The target is a DUF6406 domain-containing protein from Saprospira.

Target sequence: MTKEYIIEQGVPAPLGSATVSAATVNAEMAVLLYFQEEQEFELEVGDEFEIQGKKYQLKSLHPDGKSRKFPYLVLIEVGQE

Starting nanobody, numbered sequentially along the chain: DVQLVESGGGLVQPGGSLRLSCAASGRTSSIVYMGWFRQAPGKEREFVVAIRRSGRTYDAVSLEGRFTISRDNAKNTVYLQINSLRPEDTAVYYCASSRSVDLTLLGNVEGWDYWGQGTLVTVSS

Predicted structure:
């Protein structure tokens, strides 16, 4: 089972020792902020990125928020290629 | 290992238009952005425009919308349409590709992994 990380729009959250937030979540893409390094990632589903030596992939976008009240995105940690 | 080959440069008159092409080959599945930079004589290479595989585009604000990027996914080719050409658009135009999703690097040459050889555009004064 691959661990999932839910990042709600506008809510800073831990990703390991990193602090991230989803600045934008819509049907096509999300913008993920990585505060410690002041990086902004533009992600479409399936995109991979690296934070602090760990590789993540955007699994899904949920702009309607469903049961969570806020738009959110889901990340999974993936292996190095 | 991506190879980029530009074409379409040449001499044009002010007010004219020109379309540049950039064909990508090799490991193209890793590309997140393709885009164009330009370098005028005595100047630094500067960002012009970029496009994602999905079709989302980004352009330099200072270029006033005169530069439009498009892509043909079947040919792994991007195009730069330059309209209302001015003498200050005279430059070598470089195609580039990037694997990075980091928006803060988009306008920075260091964020781009592979570069073409460049194609010269000359706008007569």
């Amino acid at each position: 089972m691959t661990k999932e990380y839910i990042i709600e729009q506008g809510v800073p959250a831990p990703l390991g020792s990193a602090t991230v937030s989803a600045a934008t979540v819509n049907a096509e893409m999300a913008v993920l902020l990585y505060f410690q390094e002041e990086q902004e990632f533009e992600l479409e589903v399936g995109d991979e990125f690296e934070i602090q030596g760990k590789k993540y992939q955007l699994k899904s976008l949920h702009p309607d928020g469903k049961s969570r009240k806020f738009p959110y995105l889901v990340l999974i940690e993936v292996g190095q290629e | 290992d991506v190879q980029l080959v530009e074409s379409g440069g040449g001499l044009v008159q002010p007010g004219g238009s020109l379309r540049l092409s950039c064909a990508a080959s090799g490991r193209t599945s890793s590309i997140v952005y393709m885009g164009w930079f330009r370098q005028a004589p005595g100047k630094e290479r500067e960002f012009v425009v970029a496009i994602r595989r999905s079709g989302r585009t980004y352009d330099a604000v200072s270029l006033e919308g005169r530069f439009t990027i498009s892509r043909d996914n079947a040919k792994n080719t991007v195009y730069l349409q330059i309209n209302s050409l001015r003498p200050e658009d005279t430059a070598v135009y470089y195609c580039a590709s990037s694997r990075s999703v980091d928006l803060t690097l988009l306008g920075n040459v260091e964020g781009w992994d592979y570069w073409g050889q460049g194609t010269l555009v000359t706008v007569s004064s």

All structures here are computed, and so is every judgment of whether a change strengthens, weakens or preserves binding.

## Step 1: Ile31 to Thr

The first substitution is in the binder's CDR1, where Ile31 makes no steady contact with the target. The Thr variant is predicted to associate about as readily as the parent sequence, the best design so far. Thr31 makes no lasting contact either, and the substitution is not kept.

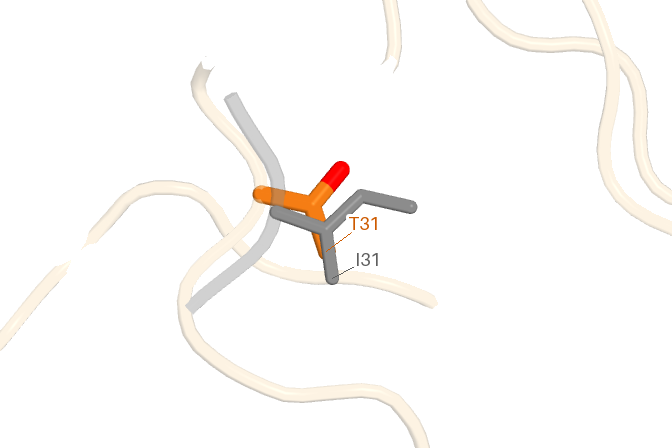
Ile31 to Thr, with no target residue near enough to draw; close-ups show the old side chain in gray, the new in orange and target residues in blue. Each close-up shows one of several predicted models, with close polar atoms joined by dashes; the text goes by what most predictions agree on, which may be fewer bonds.

## Step 2: Arg52 to Tyr, Leu103 to Trp

Arg52, in CDR2, forms salt bridges with the target's Glu42, Glu44 and Asp47, hydrogen-bonds to the Glu42 backbone and leans on Glu44. Leu103, in CDR3, rests against Glu42 and makes a backbone hydrogen bond with Glu40.

With both replaced, the complex is expected to form far less readily, and the pair is dropped. No reliable bound arrangement emerges. Losing a positive charge amid acidic residues is a plausible cause, though the bulky Trp may also contribute.

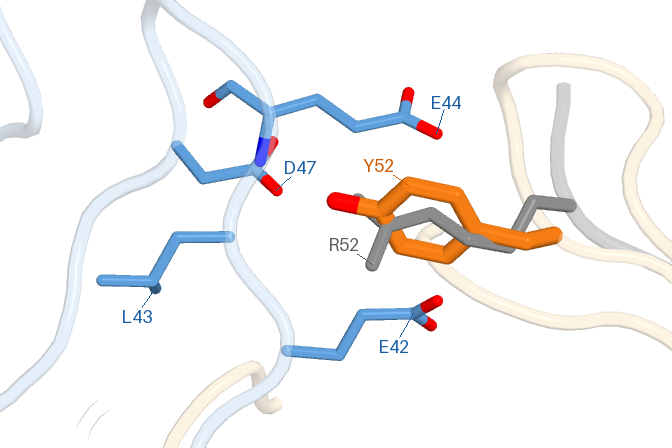
Arg52 to Tyr, with target residues Glu42, Leu43, Glu44 and Asp47.

## Step 3: Arg56 to Lys, Tyr58 to Trp

Both positions are in CDR2. Arg56 pairs with the target's Glu28 and Glu42 and touches Met29, while Tyr58 lies against Glu42 and hydrogen-bonds to it.

In this variant, the predicted interaction is strongly disfavoured, so the parent sequence stays. The binder's placement is too uncertain to read contacts from. Lys preserves the charge, which makes the larger Trp ring beside Glu42 a suspect, but the two effects cannot be separated.

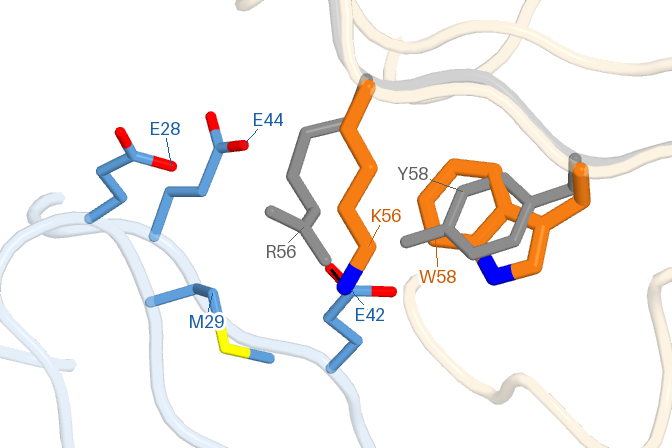
Arg56 to Lys and Tyr58 to Trp, with target residues Glu28, Met29, Glu42 and Glu44.

## Step 4: Val101 to Ile, Thr104 to Pro

In CDR3, Val101 nestles against the target's Phe41, Leu43 and Asp47, and its backbone hydrogen-bonds to that of Glu42. Thr104 touches Glu40.

Predicted binding drops sharply, with no dependable model of the complex, and neither substitution is kept. This stretch of CDR3 pairs backbone to backbone with a target strand. Pro, which restricts the chain and lacks an amide hydrogen, could disturb that pairing, or Ile could overfill the space Val occupies.

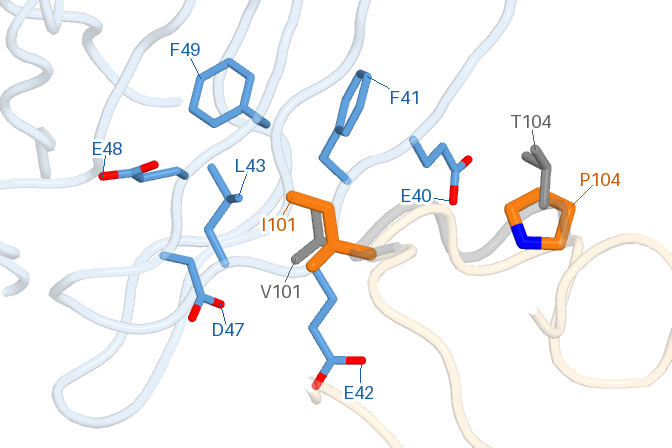
Val101 to Ile and Thr104 to Pro, with the target's Glu40 through Leu43 and Asp47 through Phe49.

## Step 5: Arg52 to His, Thr104 to Leu

Here the binder changes both Arg52, with its salt bridges to the target's Glu42, Glu44 and Asp47, and Thr104, which sits against Glu40.

The computed direction of binding is steeply downward, and the parent sequence stands. The variant finds no convincing position on the target. His is shorter than Arg and mostly uncharged, so it probably cannot serve the same acids, while Leu may be a poor neighbour for Glu40.

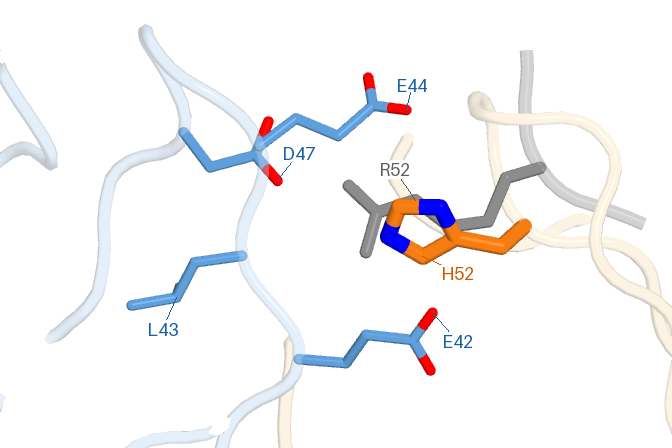
Arg52 to His, with target residues Glu42, Leu43, Glu44 and Asp47.

## Step 6: Ser54 to His

Ser54, in CDR2, hydrogen-bonds to Glu44 in a target loop. In terms of predicted binding, His makes the binder inferior to the parent sequence, and it is not adopted.

His54 keeps the hydrogen bond and also presses against Glu44. Elsewhere, the binder's Arg53 gains a salt bridge with Asp47, while its Asp102 stops packing against Gln39. These contacts do not readily explain the decline, though the larger ring may nudge the binder out of its best fit.

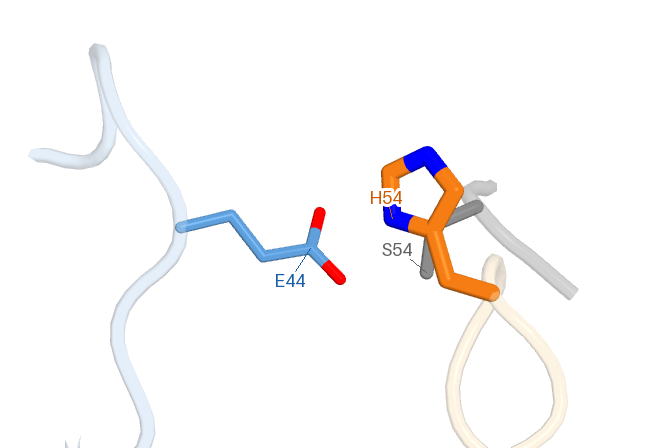
Ser54 to His, with the target's Glu44.

## Step 7: Arg52 to Phe, Leu103 to Ile

Arg52 engages the target's Glu42, Glu44 and Asp47, and Leu103 lies along Glu40 and Glu42. The modelled variant associates less readily than the parent sequence and is set aside.

Phe52 merely rests on Glu42. Ile103 retains the backbone bond to Glu40 and touches both Glu40 and Glu42. Around them, the binder's Arg53 reaches Glu44 and Asp47, Ser54 switches from Glu44 to Glu42, Tyr33 loses its hydrogen bond to Glu42, and Arg56 leaves Met29. The rearrangement apparently fails to make up for the lost Arg52 salt bridges, although Ile may share the blame.

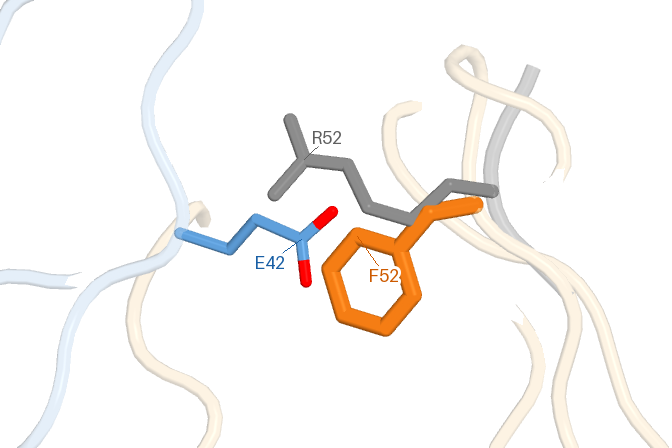
Arg52 to Phe, with the target's Glu42.

## Step 8: Ser29 to Asp

The binder's Ser29 lies in CDR1 and has no steady partner on the target. If it becomes Asp, the complex is predicted to form more readily, and this variant becomes the parent sequence.

Asp29 has no steady partner either, so direct contacts do not account for the gain. An effect on the loop's shape is possible.

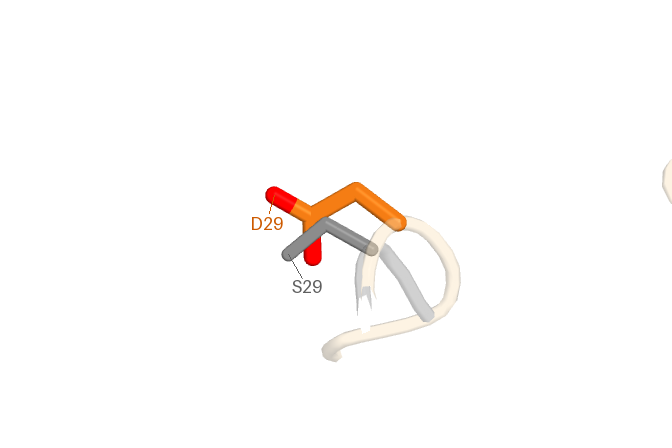
Ser29 to Asp, with no target residue near enough to draw.

## Step 9: Tyr33 to Gly, Asp102 to Leu

Tyr33, in CDR1, hydrogen-bonds to the target's Glu42. Asp102, in CDR3, hydrogen-bonds to Gln39 and sits against Phe41.

Under these substitutions, the computed interaction is heavily disfavoured, and both are discarded. No trustworthy complex is obtained. Gly removes the side chain that reached Glu42 and may loosen the loop, while Leu puts a greasy group in a polar residue's place. Either could be responsible.

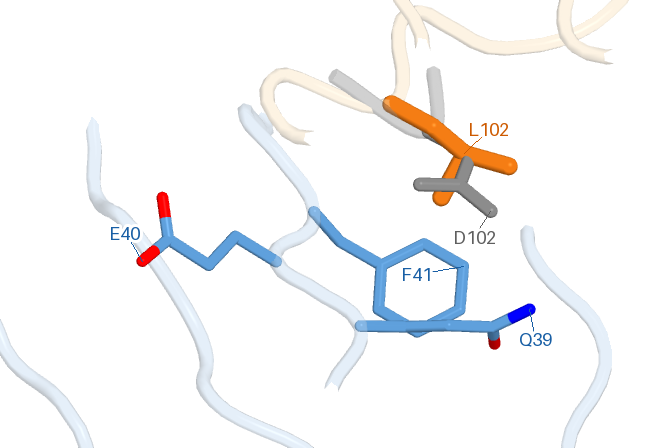
Asp102 to Leu, with target residues Gln39, Glu40 and Phe41.

## Step 10: Tyr58 to His, Asp102 to Asn

Tyr58 both touches and hydrogen-bonds to the target's Glu42, and Asp102 contacts Gln39 and Phe41. With the two substitutions, predicted binding rises, and both pass into the parent sequence.

His58 keeps the hydrogen bond with less packing, and Asn102 stays against Phe41 but lets go of Gln39. The binder's Thr104 trades its packing on Gln39 and Glu40 for a hydrogen bond to the Glu40 backbone. Removing a negative charge near so acidic a surface may help, as may the new bond, but neither substitution can be credited alone.

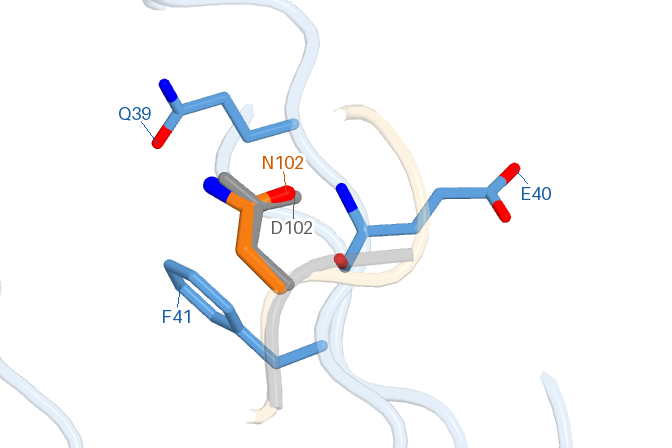
Asp102 to Asn, with target residues Gln39, Glu40 and Phe41.

## Step 11: Arg56 to Ile

In the current parent sequence, Arg56 lies against the target's Met29 and Glu42 and forms a salt bridge with the latter. With Ile there, computed binding shows no clear movement in either direction, and Arg stays.

Ile56 keeps only the Met29 contact. The salt bridge therefore seems dispensable, perhaps because other binder residues already satisfy Glu42 and a nonpolar side chain suits methionine.

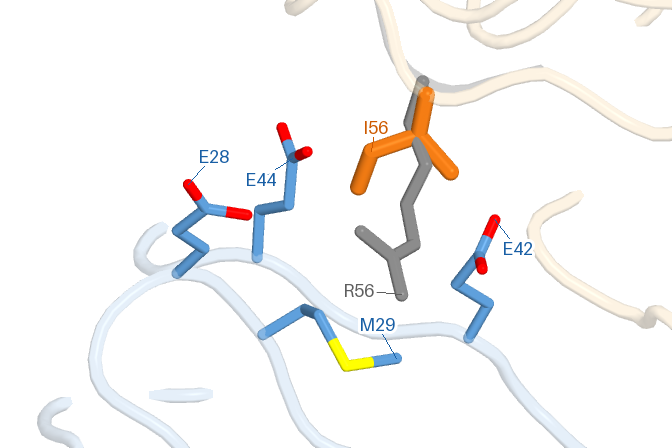
Arg56 to Ile, with target residues Glu28, Met29, Glu42 and Glu44.

## Step 12: Asp29 to Ser, Asn102 to Ser

The binder's Asp29 has no steady contact, while Asn102 touches the target's Phe41. Changing both to Ser leaves the binder roughly on par with the parent sequence in predicted binding, so neither change is kept.

Ser29 remains out of contact, and Ser102 still touches Phe41. A small, neutral, polar residue seems sufficient at 102. The benefit of Asp29 is not evident here, though opposing effects could be cancelling.

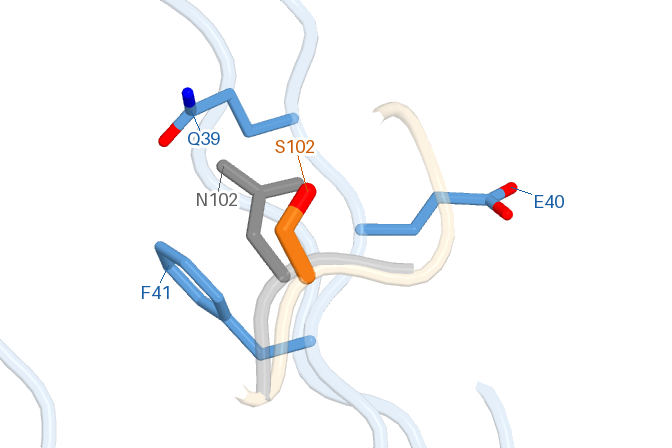
Asn102 to Ser, with target residues Gln39, Glu40 and Phe41.

## Step 13: Arg52 to Phe, Val101 to Thr

Arg52 bridges the target's acidic cluster, and Val101 fits against Phe41, Leu43 and Asp47. This variant is predicted to associate far less readily than the parent sequence, which is retained.

No credible binding geometry is found. Phe cannot form salt bridges, and Thr, though shaped like Val, brings a hydroxyl to a largely nonpolar patch. Phe52 still allowed a defined complex in step 7, which casts suspicion on Thr101, but the rest of the sequence differs too.

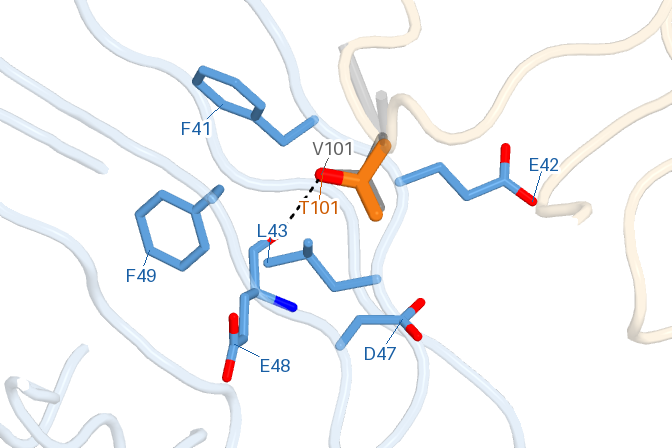
Val101 to Thr, with the target's Phe41 through Leu43 and Asp47 through Phe49.

## Step 14: Ser98 to Leu, Thr104 to Asn

Both residues belong to CDR3. Ser98 makes no lasting target contact, and Thr104 now hydrogen-bonds to the backbone of the target's Glu40. With both substituted, the complex is expected to form more readily, and the variant takes over as the parent sequence.

Asn104 makes the same bond and Leu98 has no steady partner, so the contacts leave the gain unexplained. Asn might offer better bonding geometry, or Leu might steady the loop.

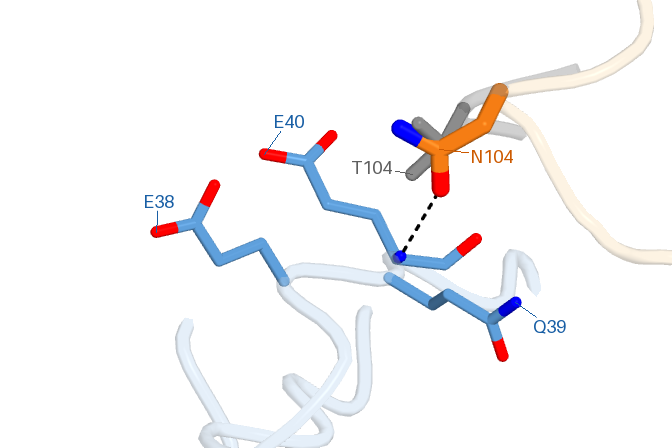
Thr104 to Asn, with target residues Glu38, Gln39 and Glu40.

## Step 15: Arg99 to Asn

The binder's Arg99, in CDR3, has no persistent contact with the target. Under the Asn variant, the predicted interaction is essentially unaffected, and Arg remains.

Asn99 is likewise unengaged. Even against an acidic target, a positive charge seems to add little when it has no partner.

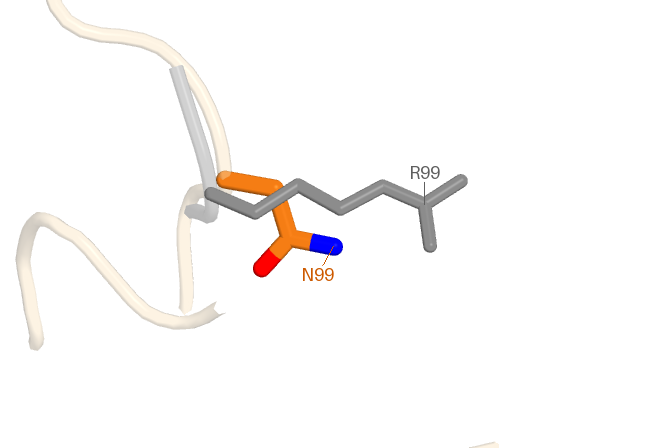
Arg99 to Asn, with no target residue near enough to draw.

## Step 16: Ile31 to Thr

This CDR1 substitution returns in the updated parent sequence, where Ile31 still has no steady target contact. Predicted binding stays about level, and Ile is retained. Thr31 also stays clear of the target, suggesting that either side chain will do.

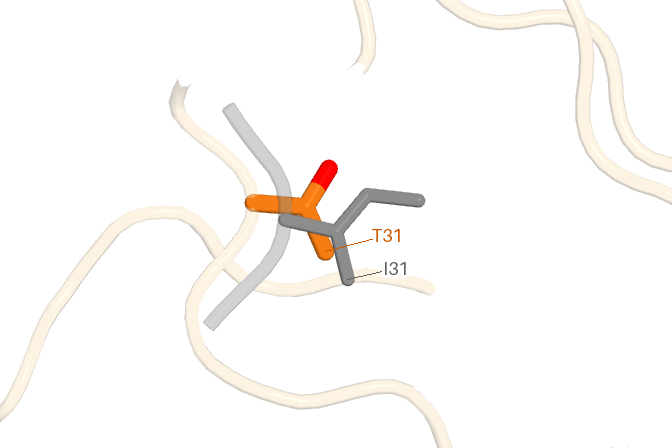
Ile31 to Thr, with no target residue close enough to show.

## Step 17: Arg99 to Asn, Gly111 to Ala

Neither of these CDR3 residues holds on to the target. The computed trend in binding is flat, and the parent sequence is unchanged. Asn99 and Ala111 make no steady contacts, which probably explains why the pair matters so little.

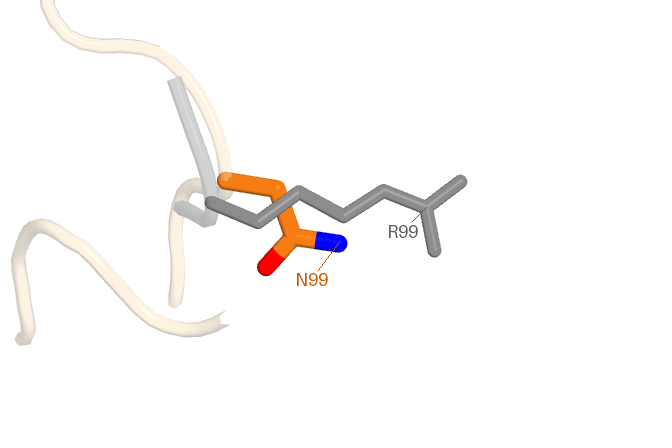
Arg99 to Asn, with no target residue close enough to show.

## Step 18: Gly111 to Ala

Gly111, which has no steady target partner, is now changed alone. In predicted binding, Ala leaves the binder about equal to the parent sequence, and it is not carried forward. Ala111 gains no contact, and the loop apparently tolerates the extra methyl group.

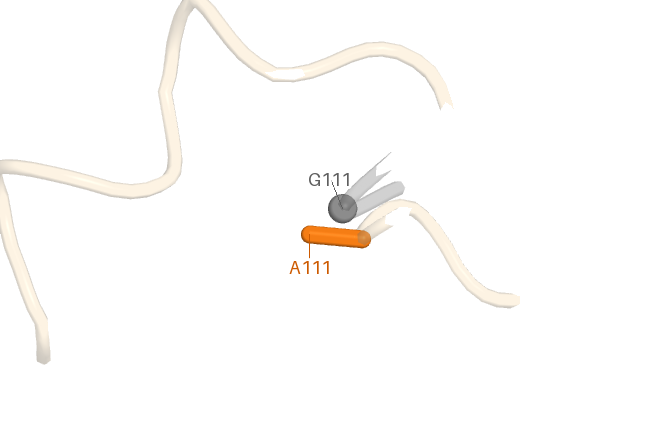
Gly111 to Ala, with no target residue near enough to draw.

## What this target wants from a binder

The best design is the one from step 14, carrying Ser29 to Asp, Tyr58 to His, Ser98 to Leu, Asp102 to Asn and Thr104 to Asn. It is predicted to bind far better than the starting nanobody, with a confidently modelled interface.

Final sequence: DVQLVESGGGLVQPGGSLRLSCAASGRTDSIVYMGWFRQAPGKEREFVVAIRRSGRTHDAVSLEGRFTISRDNAKNTVYLQINSLRPEDTAVYYCASLRSVNLNLLGNVEGWDYWGQGTLVTVSS

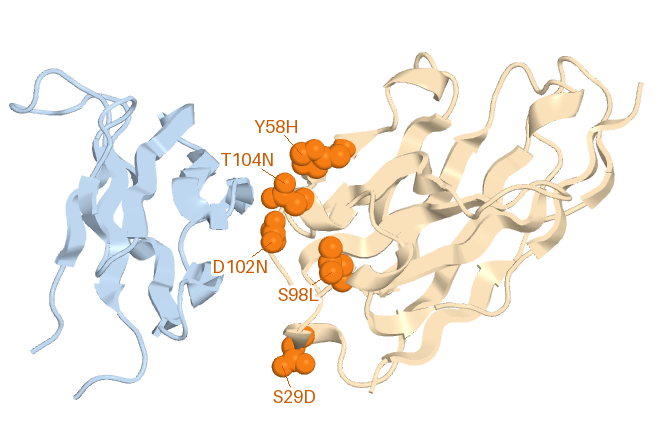
The final complex, with the target in pale blue, the binder in pale orange and side chains that differ from the start as orange spheres.

The predictions favour a binder that surrounds the target's Glu42 with hydrogen-bond donors and positive charge. Arg52 is central, also reaching Glu44 and Asp47, with support from Tyr33 and His58 at Glu42 and a small Ser54 at Glu44. Position 56 can be Arg or Ile, both of which touch the target's Met29.

They also favour a CDR3 that runs along the target strand, with the backbones of Val101 and Leu103 bonded to Glu42 and Glu40. Val101 supplies a compact nonpolar side chain for Phe41 and Leu43. Neutral polar residues suit the nearby positions: Asn or Ser at 102, and Asn at 104, bonded to the Glu40 backbone. The binder's Asp29 and Leu98 accompany predicted gains without steady target contacts, while positions 31, 99 and 111 tolerate the changes tried.

The predictions argue against His at 54 and against replacing Arg52, since every variant lacking it fares worse, albeit always with a second substitution. Other changes to treat warily, each seen only in an unfavourable pair, include Gly at 33, Trp at 58 or 103, Ile or Thr at 101, Leu at 102, and Pro or Leu at 104.